The binder covers a patch of strands and loops on the head-to-tail stopper from Longispora. Aromatic side chains stand out from the strands, and the target's N-terminus and a proline-containing loop border them.

Target sequence: MILPHTLTVHYSEASLDPDGNPVRRPGPVGVDVAAFVQPHRTREAGDGPGSDEQLVAYLDGDAAQLDAWSAAVSDGVRFELLGPAQRHGSPDQTVAYWRVILRRAR

Starting binder, a 72-residue minibinder: NPNLEEEDRKAAIAFFENVLKNNQKALARLEAKLEAAREEGDYEAEEELEAQIEIARRNIKEVRSILEELRS

Folding the sequences together gives this model.
Amino acid sequence: MILPHTLTVHYSEASLDPDGNPVRRPGPVGVDVAAFVQPHRTREAGDGPGSDEQLVAYLDGDAAQLDAWSAAVSDGVRFELLGPAQRHGSPDQTVAYWRVILRRAR
Amino acid sequence: NPNLEEEDRKAAIAFFENVLKNNQKALARLEAKLEAAREEGDYEAEEELEAQIEIARRNIKEVRSILEELRS
Repeated sequence: MILPHTLTVHYSEASLDPDGNPVRRPGPVGVDVAAFVQPHRTREAGDGPGSDEQLVAYLDGDAAQLDAWSAAVSDGVRFELLGPAQRHGSPDQTVAYWRVILRRAR
Repeated sequence: NPNLEEEDRKAAIAFFENVLKNNQKALARLEAKLEAAREEGDYEAEEELEAQIEIARRNIKEVRSILEELRS
């Protein structure tokens, strides 16, 4: 019942850009979380397979802080999140998983 | 390594089977609560429970689709 893969997540944090404006960007510390990571079919029209590498990650445990300004590392490759992790849980809150789409970082 | 992929797939199946089982239990519990709310005329509880039941049914459908893909 434990998801078999490891995803290293870098939760977003508040920061400043070089001009002193507030931004959010991935923090420097990675945290390993149990995951099930699979290739995700791209939906970009006309580009064909592999134009932007995307993964779907299913996560066990609380991923509420994993947002679009966070980053993830899978097998040594860095990915951006295409939105916050979405919770898929029973209404009585006893079992949940989280789902997030990842895109390879430039 | 094909053996690692098969063991990973089996682990994922076990995880999602547990999610399915627990969502099915939650659905059954919610349906019982809905019947009780209808008998008492508690319209606010009825509306909330119907929304929760819809979420449980959607989750069950999604997990079944994931499992079907993993087992294929």

The binder lays two helices across this patch. From the first, Phe15, Phe16 and Val19 gather around the target's Tyr97. From the second, Val63, Ile66 and Leu70 meet the target's Tyr97, Tyr58 and Phe36, respectively.

All structures and outcomes here come from computation, and none has been measured. Each step makes one change to the incumbent, the best design so far, and is judged against it.

## Step 1: Position 15

Q: What does F15L do in the first helix?

A: Predicted affinity is far lower. Phe15 rests against the target's Leu3, Asp60 and Tyr97, whereas with leucine the binder finds no reliable placement. A smaller, nonaromatic side chain probably cannot span these residues.

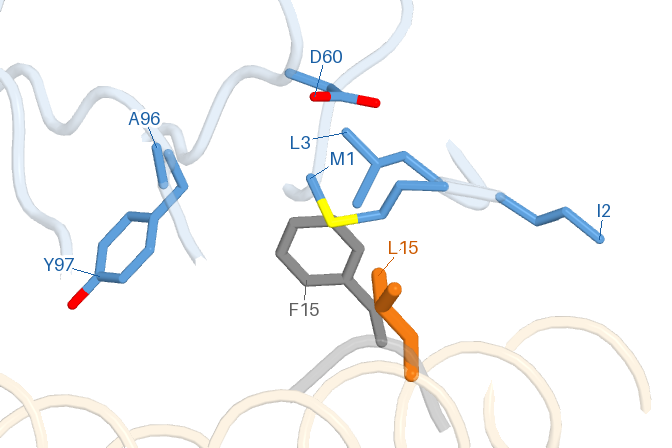
F15L beside the target's Leu3, Asp60 and Tyr97, with the old side chain gray, the new one orange and target residues blue. The close-ups each come from a single predicted structure, whose polar contacts are dashed; the text follows the consensus of the predictions, so the two can differ.

## Step 2: Position 16

Q: How does the binder fare with F16W?

A: It is a much poorer predicted binder. Phe16 lies against the target's Tyr58 and Tyr97, but the tryptophan version yields no trustworthy complex. The double ring may be too bulky for this spot.

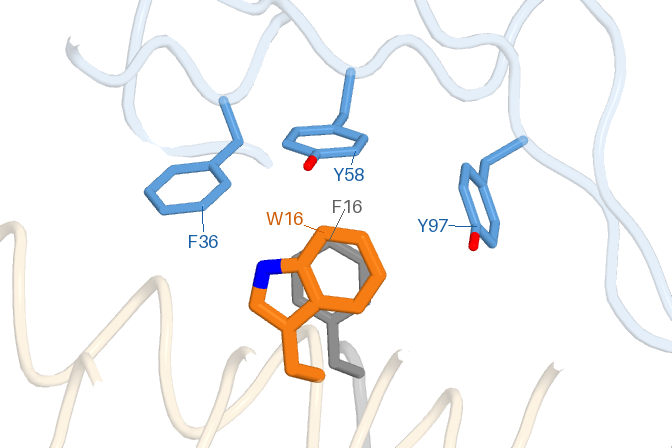
F16W with the target's Phe36, Tyr58 and Tyr97.

## Step 3: Position 19

Q: What follows from V19P, in the first helix?

A: The change is predicted to destabilize the complex. Valine touches the target's Val95 and Tyr97, and proline keeps only Tyr97. Proline also lacks the backbone NH that a helix uses, so distortion may outweigh gains elsewhere, including a salt bridge from the binder's Arg29 to the target's Asp92.

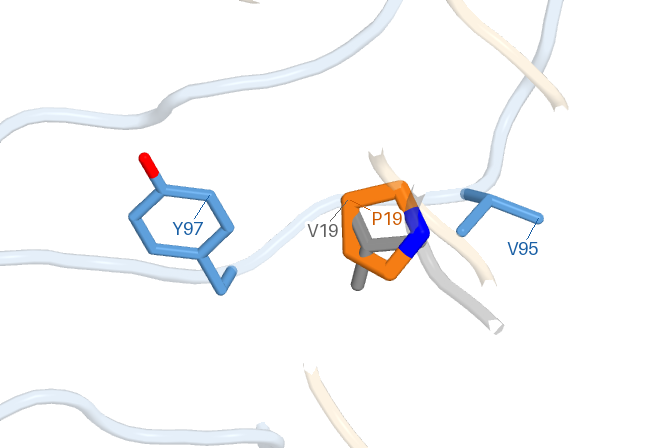
V19P near the target's Val95 and Tyr97.

## Step 4: Position 66

Q: What is the effect of I66M in the second helix?

A: Predicted affinity is about the same. Methionine leans on the target's Tyr58 just as isoleucine does, suggesting that either hydrophobic shape serves. Polar contacts gained elsewhere bring no clear benefit, and Ile66 stays.

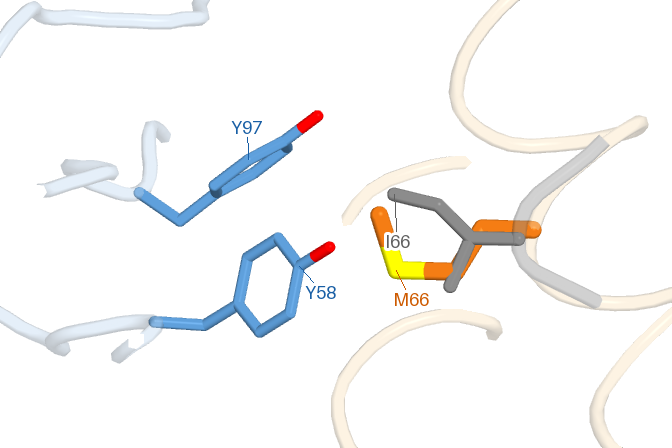
I66M with the target's Tyr58 and Tyr97.

## Step 5: Position 15

Q: How does F15Y compare with the incumbent?

A: It is a better predicted binder and becomes the incumbent. Tyrosine keeps the ring's contacts with the target's Leu3, Asp60 and Tyr97, reaches Met1, and hydrogen-bonds to Asp60 and the backbone of Ala96. The binder's Ile55 also meets the target's Pro91. Taken with the leucine result, this suggests that the site needs a ring and rewards a hydroxyl that finds polar partners.

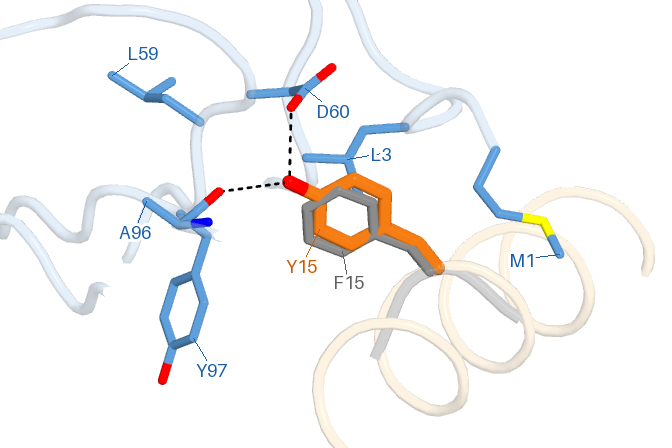
F15Y among the target's Met1, Leu3, Asp60, Ala96 and Tyr97.

## Step 6: Position 59

Q: What happens with N59H in the second helix?

A: Predicted affinity is lower. Asparagine hydrogen-bonds to the backbone of the target's Gly89. Histidine keeps that bond and adds packing against His88 and Gly89, so the contacts do not explain the loss.

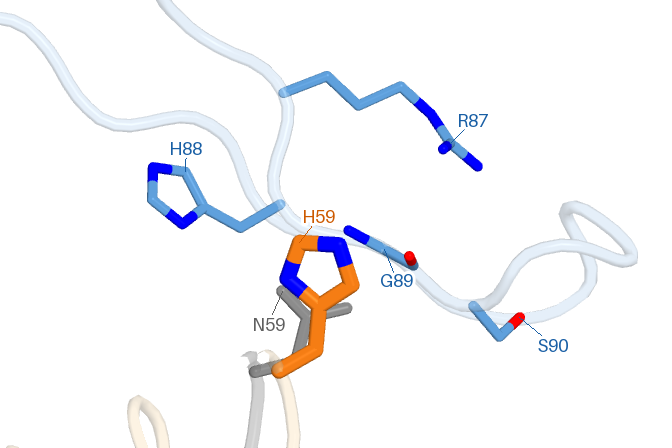
N59H beside the target's His88 and Gly89.

## Step 7: Position 52

Q: What does Q52I do in the second helix?

A: It is predicted to destabilize the complex severely. Gln52 lies against the target's Pro91, while isoleucine leaves the binder without a dependable docking position. Isoleucine branches close to the backbone, which may suit this helical site badly.

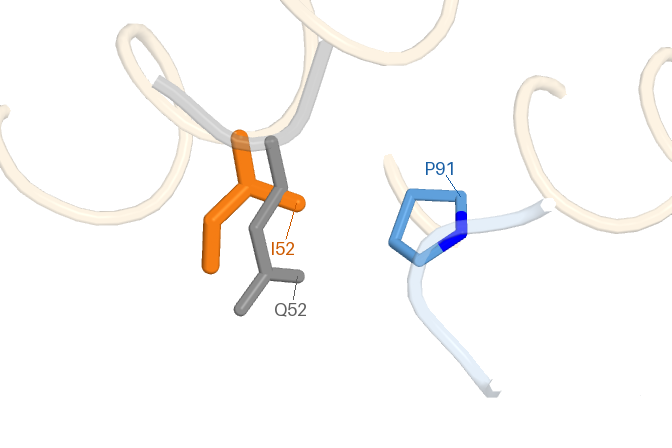
Q52I next to the target's Pro91.

## Step 8: Position 59

Q: How does N59S turn out?

A: The result is a far poorer predicted binder. Where asparagine reaches the backbone of the target's Gly89, serine gives no credible bound arrangement. It may simply be too short to fill the space.

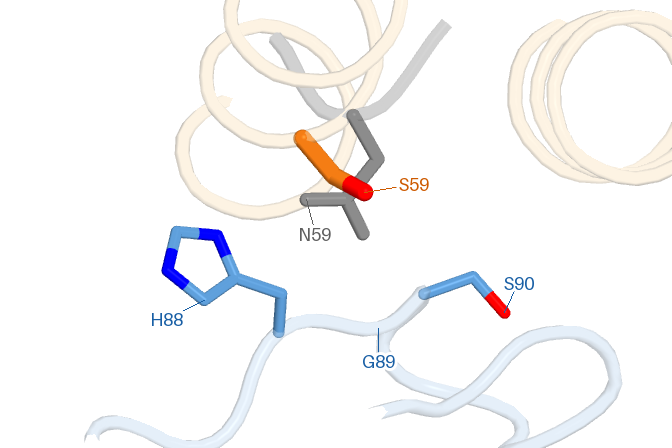
N59S with the target's His88, Gly89 and Ser90.

## Step 9: Position 19

Q: What comes of V19H?

A: Predicted affinity is lower. Histidine retains valine's contacts with the target's Val95 and Tyr97, and adds packing and a backbone hydrogen bond at Ala96. The added contacts do not account for the decline. With proline also behind valine, the site may prefer a compact hydrophobic residue that leaves the helix intact.

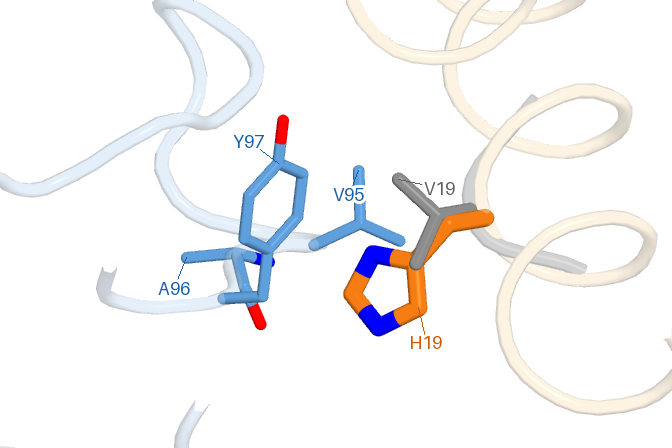
V19H against the target's Val95, Ala96 and Tyr97.

## Step 10: Position 23

Q: What does N23F do in the first helix?

A: Predicted affinity is far higher, and this design, carrying Tyr15 and Phe23, becomes the incumbent. Asparagine touches only the target's Ser90, while phenylalanine spreads across Gly89, Ser90, Val95 and Tyr97. The ring probably fills an underused, largely nonpolar space between loop and strand. Elsewhere, the binder's Arg29 gains a hydrogen bond to the target's Thr94, and its Ala56 leaves Pro91.

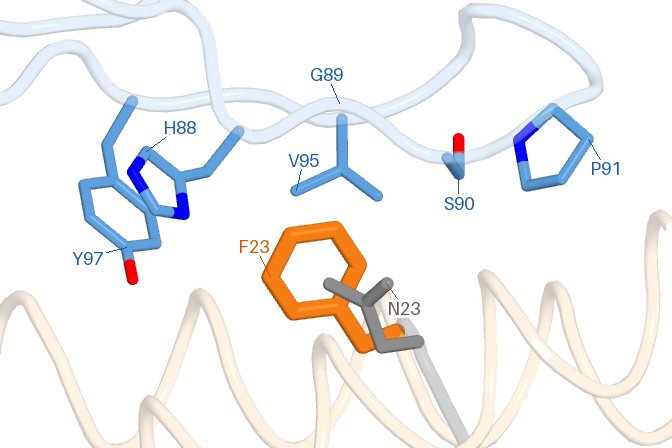
N23F among the target's Gly89, Ser90, Val95 and Tyr97.

## Step 11: Position 29

Q: How does the first helix respond to R29L?

A: The change is predicted to destabilize the complex greatly. Arginine forms a salt bridge with the target's Asp92 and a hydrogen bond with Thr94. Leucine can supply neither and makes no lasting contact, which likely leaves this loop poorly held.

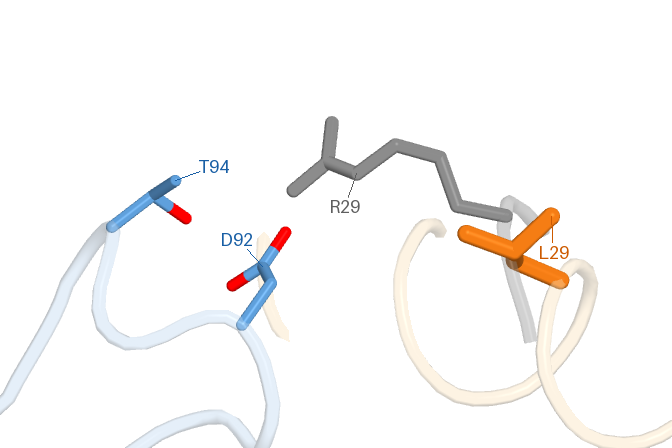
R29L near the target's Asp92 and Thr94.

## Step 12: Position 29

Q: And what about R29Q?

A: This is also a much poorer predicted binder. Glutamine only grazes the target's Asp92, arginine's salt bridge and Thr94 bond are gone, and the binder's Ile55 slips off Pro91. Polarity alone seems insufficient: both replacements point to a need for arginine's charge, reach or both.

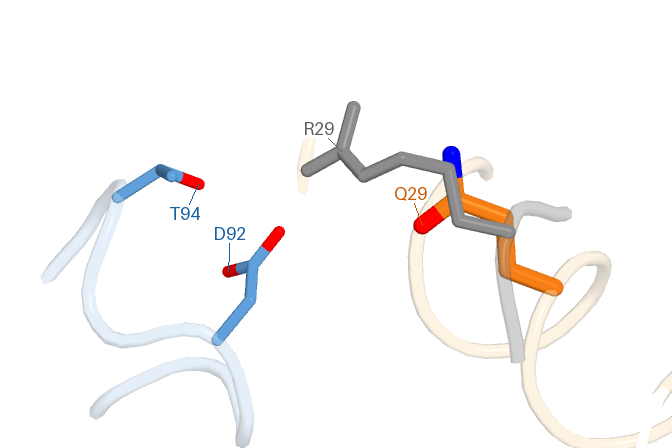
R29Q with the target's Asp92 and Thr94.

## Step 13: Position 59

Q: What difference does N59Y make?

A: Predicted affinity is essentially unchanged, so Asn59 stays. Tyrosine trades the hydrogen bond to the target's Gly89 for packing on His88 and Gly89. Other contacts reshuffle: the binder's Phe16, for example, loses the target's Tyr97 and gains Phe36. Gains and losses may roughly cancel.

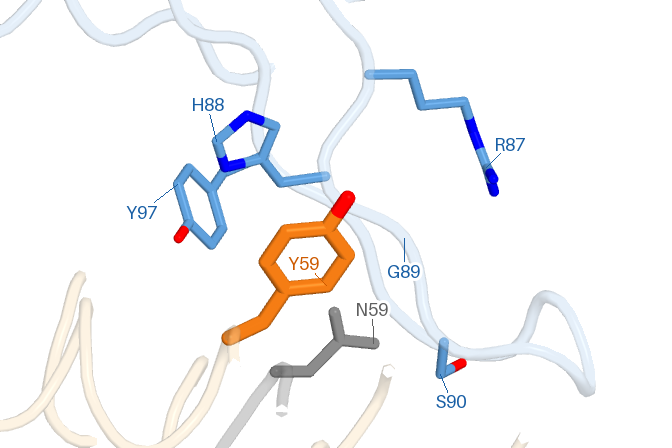
N59Y beside the target's His88, Gly89 and Tyr97.

## Step 14: Position 59

Q: Where does N59L leave the design?

A: It is an about equally good predicted binder, and the incumbent stands. Leucine rests on the target's His88 and gives up the Gly89 hydrogen bond, so that bond appears replaceable by packing. Histidine and serine were tested before Phe23 arrived, which makes comparison with them indirect.

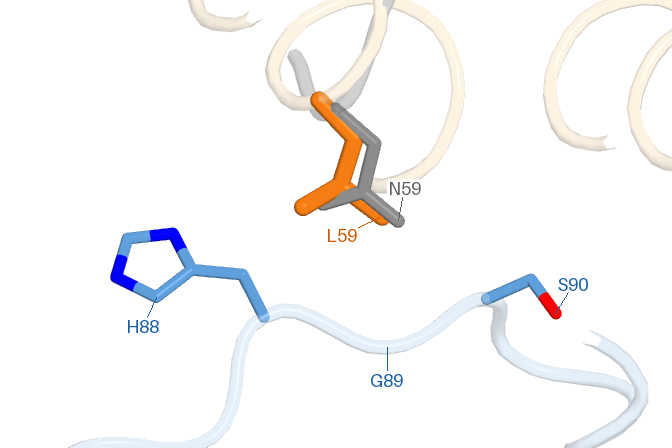
N59L with the target's His88, Gly89 and Ser90.

## Step 15: Position 23

Q: What is the outcome of F23Y?

A: Predicted affinity is far lower. Tyrosine keeps the packing on the target's Gly89, Ser90, Val95 and Tyr97 and adds a hydrogen bond to the His88 backbone. Although the binder's Val19 gains Val95, its Tyr15 loses packing on Asp60, Arg29 loses its Thr94 bond, and Gln52 leaves Pro91. Making room for the hydroxyl may push the binder out of position.

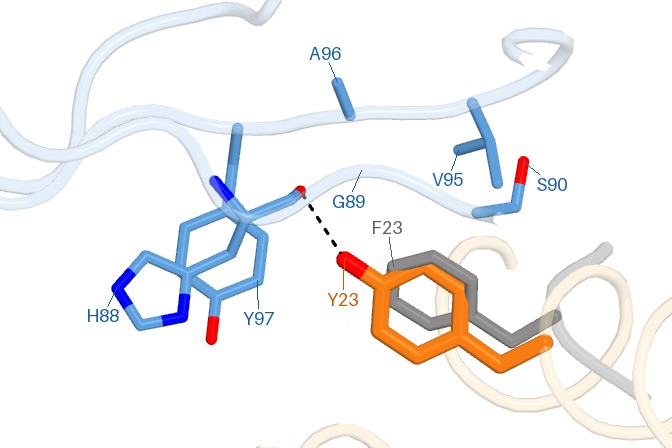
F23Y among the target's His88, Gly89, Ser90, Val95 and Tyr97.

## Step 16: Position 70

Q: What does L70W do near the end of the second helix?

A: It is predicted neither to stabilize nor to destabilize the complex appreciably. Leucine touches the target's Phe36, and tryptophan also reaches Tyr58. Meanwhile the binder's Val19 loses Tyr97 and Asn59 loses its Gly89 bond, perhaps offsetting the gain. Leu70 is kept.

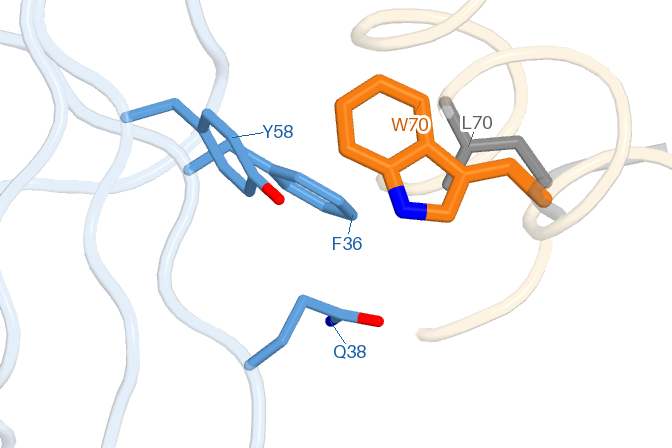
L70W by the target's Phe36 and Tyr58.

## Step 17: Position 52

Q: How does Q52L fare?

A: Predicted affinity holds about level, and Gln52 stays. Leucine lies against the target's Pro91 as glutamine does, and the binder's Ala56 regains that proline. Isoleucine's earlier result may therefore reflect shape more than hydrophobicity, though it was tested without Phe23.

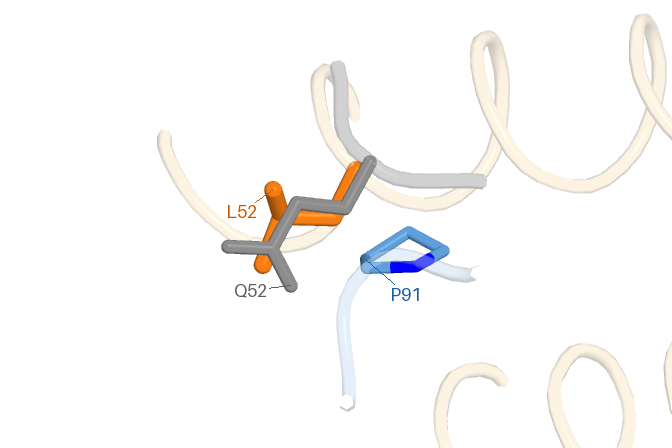
Q52L next to the target's Pro91.

## Step 18: Position 33

Q: What happens with K33E in the first helix?

A: The design is a far poorer predicted binder. Neither lysine nor glutamate holds a steady contact with the target, so any effect is probably indirect. The binder's Arg29, a helical turn away, loses its bond to the target's Thr94, while Val19 gains Val95. The new negative charge might draw Arg29 aside or repel the target's Asp92.

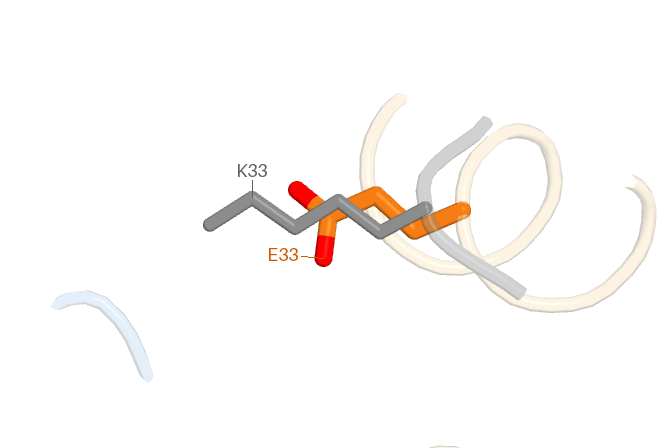
K33E, with no target residue close enough to be drawn.

## The overall best design

The incumbent from step 10 is the overall best, carrying F15Y and N23F. It is a far better predicted binder than the start, with a confidently modelled interface.

Final sequence: NPNLEEEDRKAAIAYFENVLKNFQKALARLEAKLEAAREEGDYEAEEELEAQIEIARRNIKEVRSILEELRS

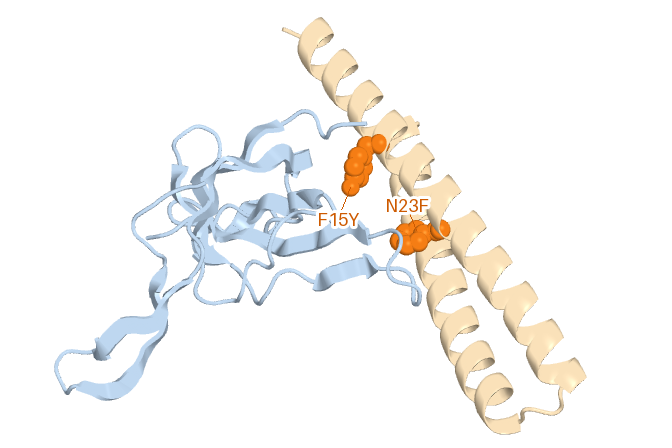
The whole final complex, with the target pale blue, the binder pale orange and side chains that differ from the start as orange spheres.

## What this target wants

The predictions favor an aromatic core on the binder's first helix. Position 15 does best with tyrosine, which packs on the target's Met1 and Leu3 and hydrogen-bonds to Asp60. Position 16 favors phenylalanine against Tyr58 and Tyr97, and position 23 favors it against Gly89, Ser90, Val95 and Tyr97. Between them, compact Val19 is preferred. Arg29 holds the target's loop through Asp92 and Thr94, and nearby Lys33 is worth keeping despite making no steady contact.

The second helix allows more choice in the predictions. Position 52 accepts glutamine or leucine, 59 asparagine, leucine or tyrosine, 66 isoleucine or methionine, and 70 leucine or tryptophan.

The predictions disfavor leucine at 15, tryptophan at 16, proline or histidine at 19, tyrosine at 23, leucine or glutamine at 29, glutamate at 33, isoleucine at 52, and serine or histidine at 59. An extra hydrogen bond is no guarantee of higher predicted affinity: the same added hydroxyl is favored at position 15 and strongly disfavored at 23.